# Nanobody edits against a Micrococcales anti-sigma factor antagonist

The target is an anti-sigma factor antagonist from Micrococcales: MGRLRPRGVERDHPGRALSWPQGPVHRRKADRPVNLTVTSGSAYAVIALEGRLTAPGVPRLRSAISELVDGGSNRVVIDLAGTEFVDSSGLGALIGGLKSARLAGGDLRIARVTEPVRRVLKLTNLDRVLREYDTVEAAFDER

The starting nanobody, numbered sequentially rather than by an antibody scheme, is: DVQLQASGGGSVQAGGSLRLSCVASQNLPKVHSEGWYRQVPGSQRERVALIGKGFIIFAGSVEGRFTISRDNAKNSIYLQMNNLKPEDSAVYYCRALHDNVYWGQGTQVTVSS

A model of the two together, with the target as the first chain:
């Protein structure tokens, strides 16, 4: 039971092929809000998302951005490495956060965008508004 | 009329641990967030750790070393500070955001080399 611990970290490529869904569990991705890990620093704050950015997660993402901005952290990076799906509600939350950060004199930028999410950004023309970066550290790097 | 009482500061050597407590004078069912800030003389107060609805914020400098928790039955939040470093030395203030922002009195944390 606990012995598959040490993480084998290689991924065959999709193939997690052999991961069969467990029986009756129907609490799928749509039932769970995205997980947020938030860290703040003097130069910028980072919100790392894990899971699907959809309507159930929007209130907590919006609240996290509001708390950062109200607390003086108006430069925000959304780290999307753990997010392979975003719907219109999630896109709206990102745009709302961008507006909030800019009204406070800062900005909101996205980093480590996965290919499915990048495709959605391009199809919605939001790639012109939400600039993506290869790494979190590059998002507010003044080079 | 809400009062926050912070305690648990003290002096420790680097690598040590401290646990800060903050007790609210009454239950705050509408609180939006609660947490800890710290301030070194001559500098601005900075956020250390904060619990919101469905998220926690940590300063990057303390991530992995500090944890924050809430005990609703005691109207209290706690900051467990492990592996303390001299740069963690500061006056620590607890904060609650309700209909207004409420601050506790500071508690001094001093970490010596």
């Amino acid at each position: 039971m606990g012995r598959l611990r040490p993480r084998g970290v290689e991924r065959d490529h999709p193939g997690r092929a052999l991961s069969w869904p467990q029986g009756p569990v129907h609490r799928r991705k749509a039932d769970r809000p995205v997980n947020l890990t938030v860290t703040s620093g003097s130069a910028y704050a980072v919100i790392a998302l894990e899971g699907r950015l959809t309507a159930p997660g929007v209130p907590r993402l919006r609240s996290a951005i509001s708390e950062l901005v109200d607390g003086g952290s108006n430069r925000v990076v959304i780290d999307l490495a753990g997010t392979e799906f975003v719907d219109s509600s999630g896109l709206g939350a990102l745009i709302g956060g961008l507006k909030s950060a800019r009204l406070a004199g800062g900005d909101l930028r996205i980093a480590r965008v996965t290919e499915p999410v990048r495709r959605v950004l391009k199809l919605t023309n939001l790639d012109r508004v939400l600039r993506e970066y290869d790494t979190v550290e590059a998002a507010f790097d003044e080079r | 009329d809400v009062q926050l009482q912070a305690s648990g500061g003290g002096s420790v050597q680097a690598g040590g641990s401290l646990r800060l407590s903050c007790v609210a004078s009454q239950n705050l069912p509408k609180v939006h967030s609660e947490g800890w800030y710290r301030q070194v003389p001559g500098s601005q107060r900075e956020r250390v750790a904060l619990i919101g609805k469905g998220f926690i914020i940590f300063a990057g400098s303390v991530e992995g070393r500090f944890t924050i928790s809430r005990d609703n039955a005691k109207n209290s939040i706690y900051l467990q500070m492990n592996n303390l470093k001299p740069e963690d030395s500061a006056v620590y203030y607890c904060r609650a955001l309700h209909d207004n922002v409420y601050w506790g009195q500071g508690t001094q944390v001093t970490v010596s080399s």

All structures and changes in binding described here are computed predictions, and none is a measurement.

## The CDR2 turn near target Arg60

The first variant carries Gly54Asn in the binder's CDR2, where the glycine only grazes target Arg60. The edit is predicted to be severely damaging, and the starting design remains the parent sequence. The variant has no reliable placement on the target, so there are no new contacts to interpret. Glycine adopts backbone angles that other residues reach less easily, and this turn may need that freedom or lack room for a side chain.

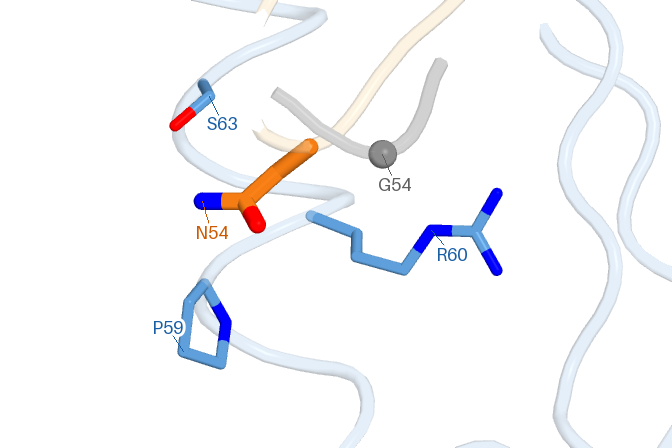
Gly54Asn is shown with the old residue in gray, the new one in orange, and target Pro59, Arg60 and Ser63 in blue. Only one of the repeated predictions is pictured each time, with dashes for its possible hydrogen bonds; the text follows the consensus of the predictions, so the two can differ.

Gly54Pro replaces the same glycine, while Arg95Ser removes a CDR3 arginine that forms a salt bridge with target Glu67. This variant is expected to be a far weaker binder and is dropped. No convincing complex emerges. Proline could distort the turn, and serine cannot supply the lost charge, but the two effects are not separated.

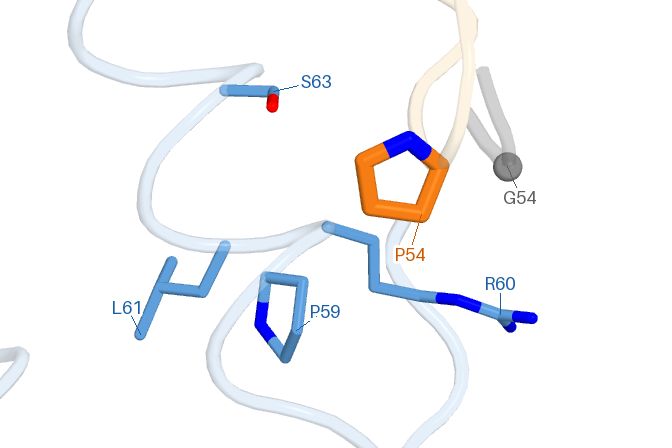
Gly54Pro is overlaid on the parent's pose beside target Pro59, Arg60, Leu61 and Ser63.

Gly54Ser puts a small side chain near target Arg60 and comes with Ile56Leu, at a CDR2 residue in marginal contact with target Val38. The pair is predicted to impair binding greatly, and neither edit is kept. The binding mode is again unresolved. Even serine may be unsuitable at position 54, although the second edit could contribute.

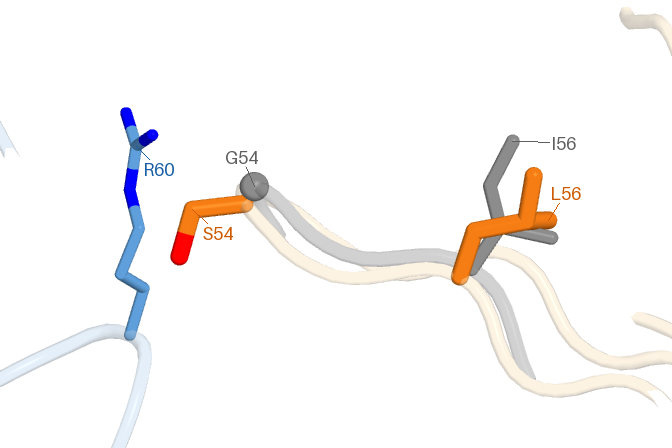
Gly54Ser and Ile56Leu are overlaid on the parent's pose near target Arg60.

## The target strand and the helix around Glu67

Leu28Ile alters a CDR1 residue with no persistent target contact, and Phe58Leu alters a CDR2 residue whose backbone hydrogen-bonds to the backbone of target Val38 and Ser40. The combination is predicted to be advantageous and becomes the parent sequence. Binder Ile28 still has no stable contact, and Leu58 keeps the same bonds to the target strand. The contacts therefore do not explain the gain, and neither edit can be credited alone.

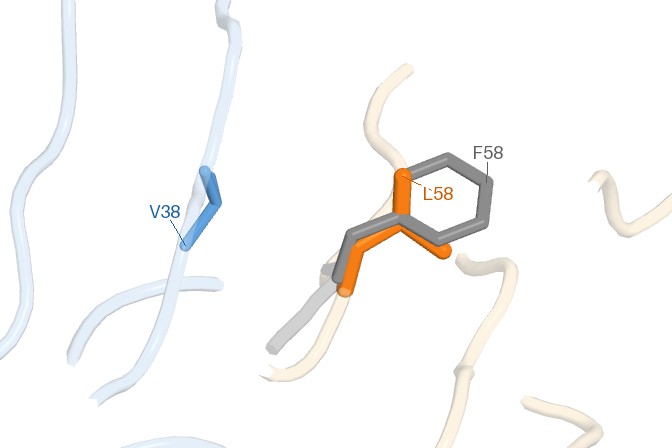
Phe58Leu is shown next to target Val38.

The next variant combines Ser33Tyr, Phe55Leu and Arg95Tyr. In the parent sequence, Ser33 of CDR1 hydrogen-bonds to target Glu67, Arg95 pairs with the same glutamate, and Phe55 of CDR2 lies against target Ser63, Ala64 and Glu67. The variant is predicted to bind much more weakly and is discarded. Its position on the target is uncertain. Changing two polar partners of one carboxylate while shrinking the side chain that covers the helix plausibly removes too much support.

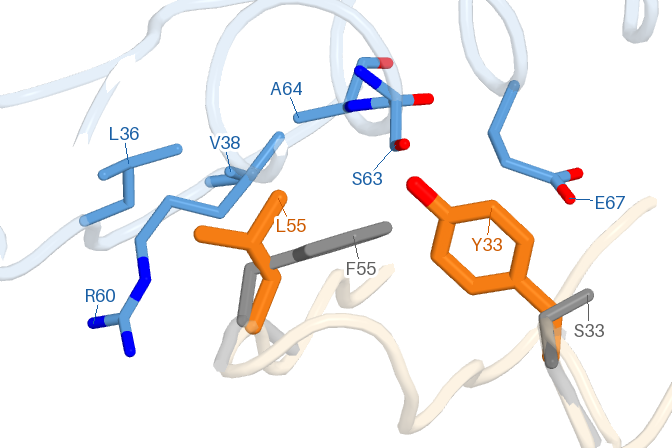
Phe55Leu and Ser33Tyr are overlaid on the parent's pose with target residues including Ser63, Ala64 and Glu67.

Leu50Phe, Phe55Met and Ile57Glu change three hydrophobic CDR2 residues. Leu50 rests on target Glu67, Phe55 covers the helix, and Ile57 touches both Val38 on the target strand and Leu68 on the target helix. Together the edits are predicted to be highly damaging, so the parent sequence stands. No dependable pose is found. A carboxylate between two nonpolar residues would be costly to desolvate, which makes Ile57Glu a reasonable but unproven suspect.

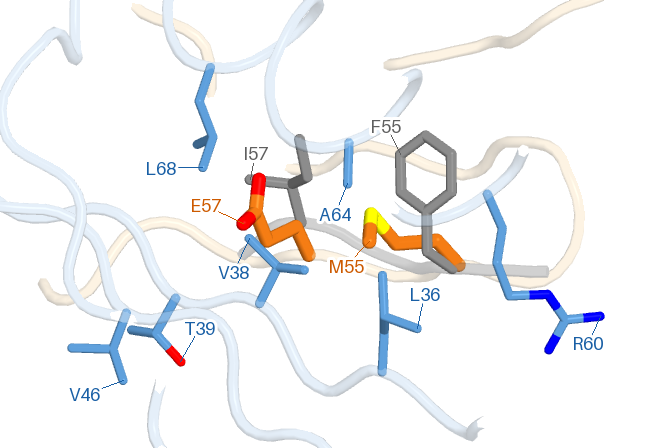
Phe55Met and Ile57Glu are overlaid on the parent's pose among target residues including Leu36, Val38, Ala64 and Leu68.

Lys53Asp reverses the charge of a CDR2 residue that brushes target Arg60, and Phe55Trp enlarges the ring on target Ser63, Ala64 and Glu67. The variant is expected to be a weaker binder and is not retained. The tryptophan reaches further, to target Leu36 and Arg60, and hydrogen-bonds to Ser63, while binder framework Arg47 gains a hydrogen bond to target Ser40. These additions do not account for the loss. Binder Asp53 makes only slight contact with target Arg60 and may be too short to form a salt bridge.

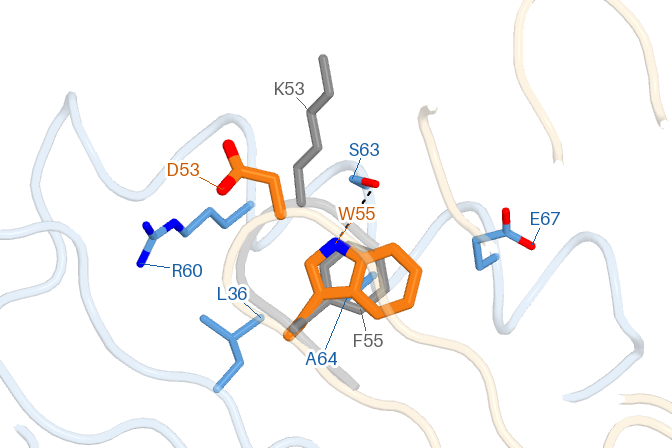
Lys53Asp and Phe55Trp are shown with target Leu36, Arg60, Ser63, Ala64 and Glu67.

Ser33Ile, on its own, removes the binder hydroxyl that hydrogen-bonds to target Glu67. It is predicted to impair binding severely and is rejected. The nanobody can no longer be placed with confidence. A branched, nonpolar side chain probably crowds the glutamate while offering no replacement for the hydrogen bond.

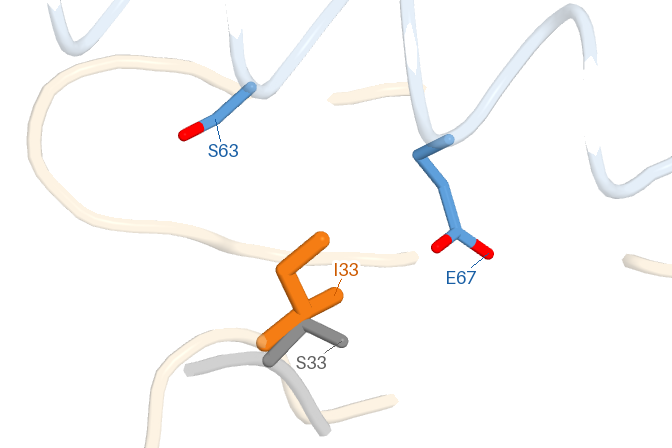
Ser33Ile is shown near target Ser63 and Glu67.

## CDR positions in and around the interface

Asp99Gly removes a CDR3 side chain that has no lasting contact with the target. The edit is predicted to be tolerated, with essentially unchanged binding, and is not carried forward. The glycine makes no regular contact either, consistent with a position outside the interface.

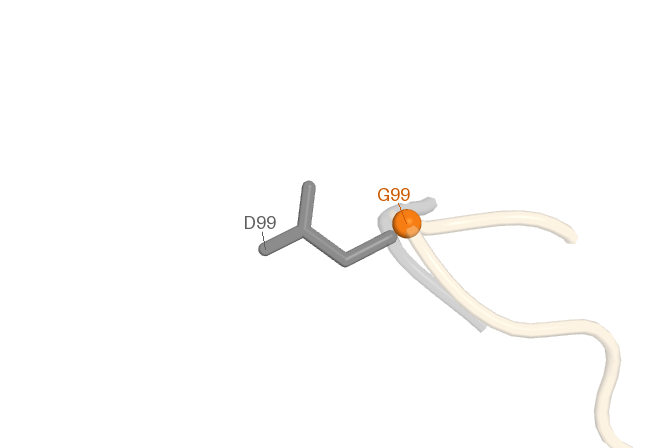
Asp99Gly is shown with the parent overlaid on the variant's pose and no target residue close enough to draw.

Leu50Phe and Leu58Tyr introduce rings at two binder leucines, the first resting on target Glu67 and the second paired through its backbone with target Val38 and Ser40. This variant is predicted to bind more weakly and is set aside. The pose shifts, leaving Phe50 with little contact to target Glu67, although Tyr58 keeps both backbone bonds. Binder Ile57 now touches target Glu67, and binder Glu63 hydrogen-bonds to target Thr39. The larger side chains may push the nanobody into a less favorable fit.

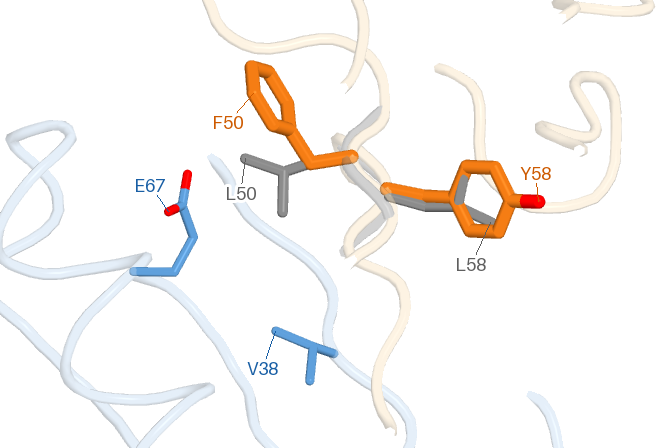
Leu50Phe and Leu58Tyr are shown with target Val38 and Glu67, with the parent overlaid on the variant's pose.

Gly54Met places a long, flexible side chain where the binder glycine skims target Arg60. A much weaker binder is expected, and the glycine stays. The variant yields no trustworthy complex. Since polar, cyclic, small and hydrophobic replacements all accompany large predicted losses, two of them as single edits, the turn probably depends on glycine itself.

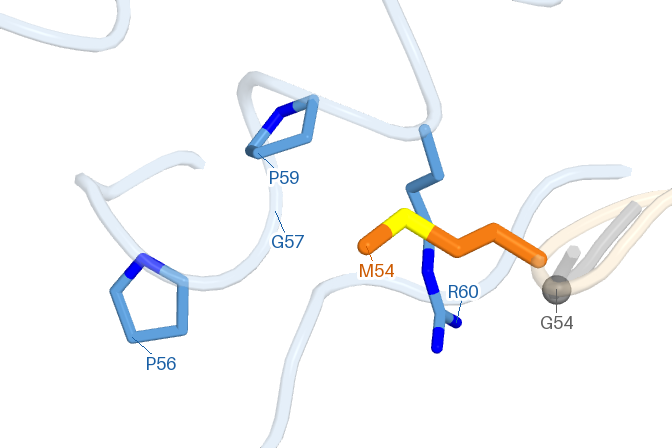
Gly54Met is overlaid on the parent's pose beside target Pro56, Gly57, Pro59 and Arg60.

Ser33Tyr and Leu50His alter two binder neighbors of target Glu67, one hydrogen-bonded to it and one packed against it. The pair is predicted to be damaging and is not adopted. His50 forms a hydrogen bond to the glutamate, but Tyr33 has no consistent target contact. Binder Arg95 loses its salt bridge, and binder Arg47 loses both its bond to the backbone of target Glu67 and its contact with target Leu68. The new bond apparently does not make up for the disrupted network.

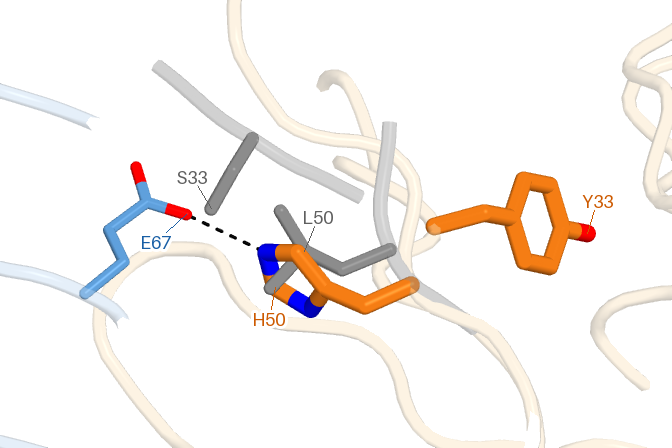
Ser33Tyr and Leu50His are shown with target Glu67.

Val31Leu, Ile56Leu and Leu58Tyr come together in the next variant. Binder Val31, in CDR1, has no stable target contact, Ile56 lightly touches target Val38, and Leu58 pairs with the target strand. The edits are predicted to impair binding, leaving the parent sequence unchanged. The new leucines behave like the residues they replace, but Tyr58 keeps only the backbone bond to target Ser40. Binder Arg47 leaves target Leu68 and bonds to target Ser40. Both Tyr58 variants fare worse, so tyrosine may fit poorly here, although neither isolates it.

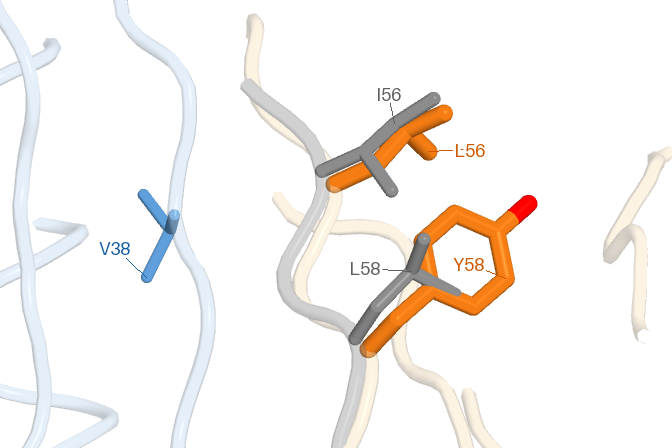
Ile56Leu and Leu58Tyr are shown near target Val38.

Phe55Trp, at the ring covering the target helix, is now paired with Ile56Lys, at the residue that grazes target Val38. The variant is predicted to bind more weakly and is dropped. Trp55 adds contact with target Arg60 and a hydrogen bond to Ser63, Lys56 remains peripheral, and binder Arg47 loses contact with target Leu68. Lysine may support the extended CDR2 backbone less well than a beta-branched residue does, but the cause is not isolated.

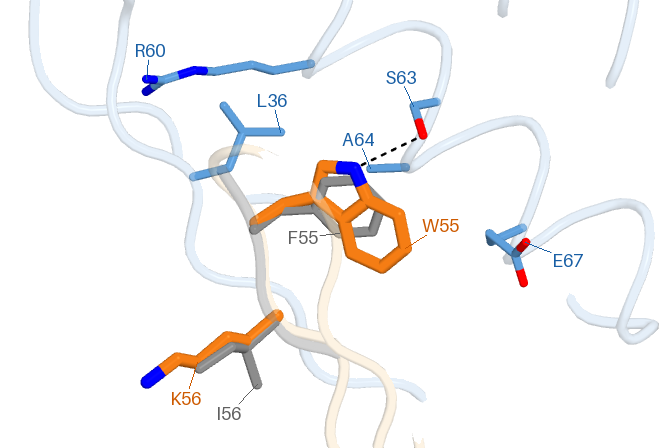
Phe55Trp and Ile56Lys are shown with target Leu36, Arg60, Ser63, Ala64 and Glu67.

## The target helix and its junction with the strand

Leu97Lys changes a CDR3 residue that makes only glancing contact with target Glu67. The edit is predicted to improve binding and enters the parent sequence. Lys97 forms a salt bridge with target Asp70, while binder Arg47 loses contact with target Leu68 and binder Arg95 loses its bridge to target Glu67. A long, positive side chain likely suits this acidic stretch of helix well enough to outweigh those losses.

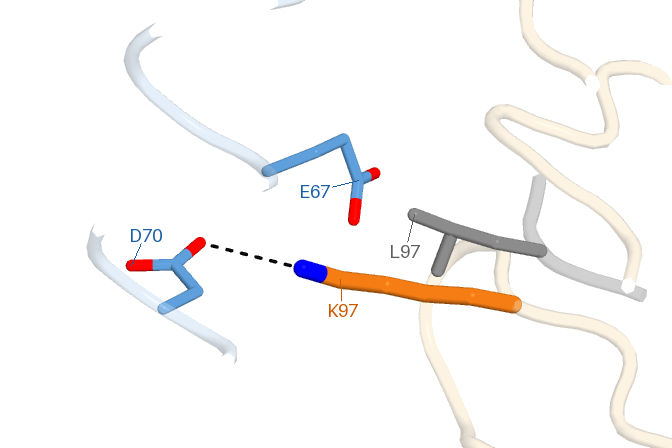
Leu97Lys is shown with target Glu67 and Asp70.

Leu50Ile changes a residue now only loosely touching target Glu67, and Ile57Gly removes the side chain spanning target Val38 and Leu68. The pair is predicted to be strongly damaging and is discarded. The nanobody adopts a different pose, with Ile50 against target Glu67 and Gly57 scarcely reaching target Val38. Loss of the hydrophobic contact between strand and helix is the likely cause, although the edits are not tested apart.

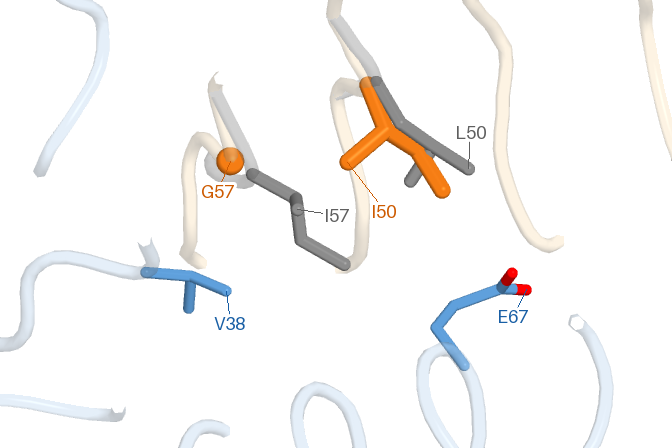
Leu50Ile and Ile57Gly are shown with target Val38 and Glu67, with the parent overlaid on the variant's pose.

Lys53Glu, Phe55Trp and Ile57Met alter the CDR2 residues that respectively brush target Arg60, cover target Ser63, Ala64 and Glu67, and rest on target Val38 and Leu68. This variant is predicted to bind more tightly and becomes the parent sequence. Glu53 forms a salt bridge with target Arg60, Trp55 extends to target Leu36 and Arg60 and hydrogen-bonds to Ser63, and Met57 preserves the isoleucine's contacts. Binder Gly54 and Ile56 gain backbone hydrogen bonds with target Leu36, and binder Ser33 now also packs against target Glu67.

Tryptophan appears in two earlier variants with predicted losses, so any benefit seems to depend on its context. Glutamate, one carbon longer than aspartate, may reach the target arginine more easily, and flexible methionine may let the strands pair further. No single edit can be assigned the gain.

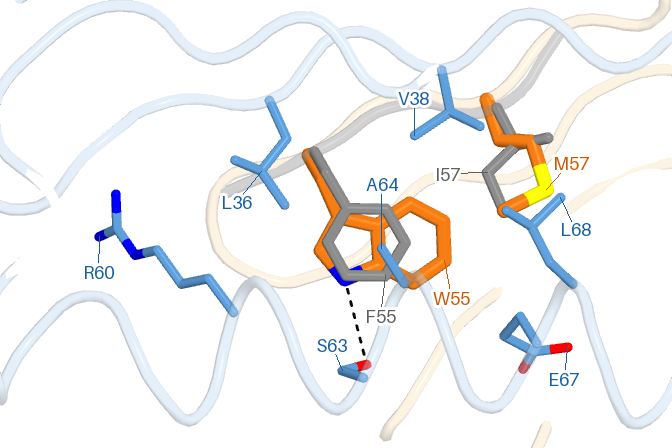
Phe55Trp and Ile57Met are shown with target residues including Leu36, Val38, Ser63 and Leu68, with the parent overlaid on the variant's pose.

Glu53Leu, Trp55Thr and Lys97Arg replace the binder's partner for target Arg60, the ring spanning target Leu36 and the helix, and the partner for target Asp70. The result is expected to be a far weaker binder and is not kept. No credible bound arrangement is obtained. Arginine preserves the charge at position 97, so the lost acid and ring are the more probable causes, though their shares are unknown.

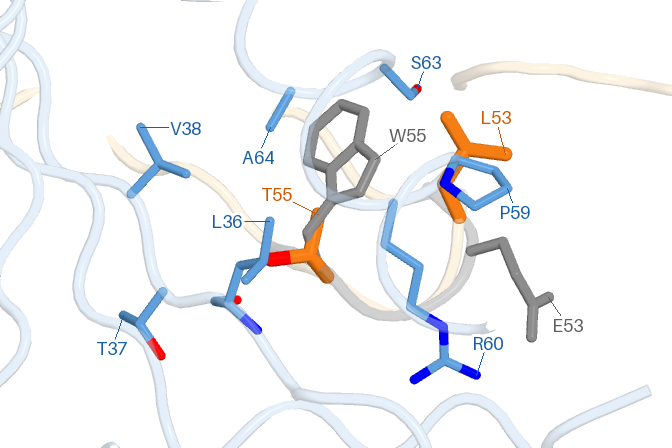
Glu53Leu and Trp55Thr are overlaid on the parent's pose with target residues including Leu36, Arg60, Ser63 and Ala64.

## The interface as a whole

The best design carries Leu28Ile, Lys53Glu, Phe55Trp, Ile57Met, Phe58Leu and Leu97Lys. It is predicted to bind far more tightly than the starting nanobody, and its interface is modelled with confidence. In this model, binder Arg95 again bridges to target Glu67, and binder Arg47 again touches target Leu68.

Its sequence is: DVQLQASGGGSVQAGGSLRLSCVASQNIPKVHSEGWYRQVPGSQRERVALIGEGWIMLAGSVEGRFTISRDNAKNSIYLQMNNLKPEDSAVYYCRAKHDNVYWGQGTQVTVSS

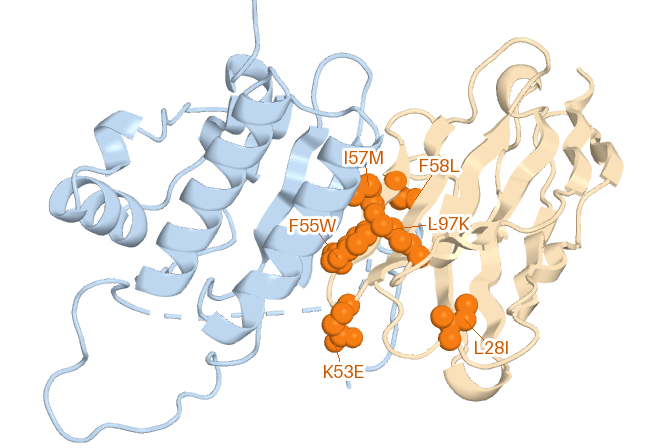
The final complex shows the target in pale blue and the binder in pale orange, with side chains that differ from the start as orange spheres.

The predictions favor a binder that pairs its backbone with the target strand and covers the adjacent helix with side chains. Binder Gly54, Ile56, Leu58 and Gly60 supply the backbone bonds to target Leu36, Val38 and Ser40, and binder Glu63 adds a hydrogen bond to target Thr39. Binder position 57 suits a hydrophobic residue, isoleucine or methionine, against target Val38 and Leu68. Position 55 suits a large aromatic ring, with tryptophan favored in the company of Glu53 and Met57.

Along the helix, the predictions favor complementary charges: binder Glu53 for target Arg60, binder Arg95 for target Glu67, and binder Lys97 for target Asp70. Target Glu67 is further held by the binder's small, polar Ser33, its aliphatic Leu50, and a bond from its Arg47 to the glutamate's backbone.

The clearest edits to avoid are replacing binder Gly54 and putting isoleucine at position 33. With less certainty, because the edits come in combinations, the predictions also disfavor rings at binder positions 33 and 50, tyrosine at 58, nonaromatic residues at 55, glutamate or glycine at 57, and replacement of Ile56 or Arg95.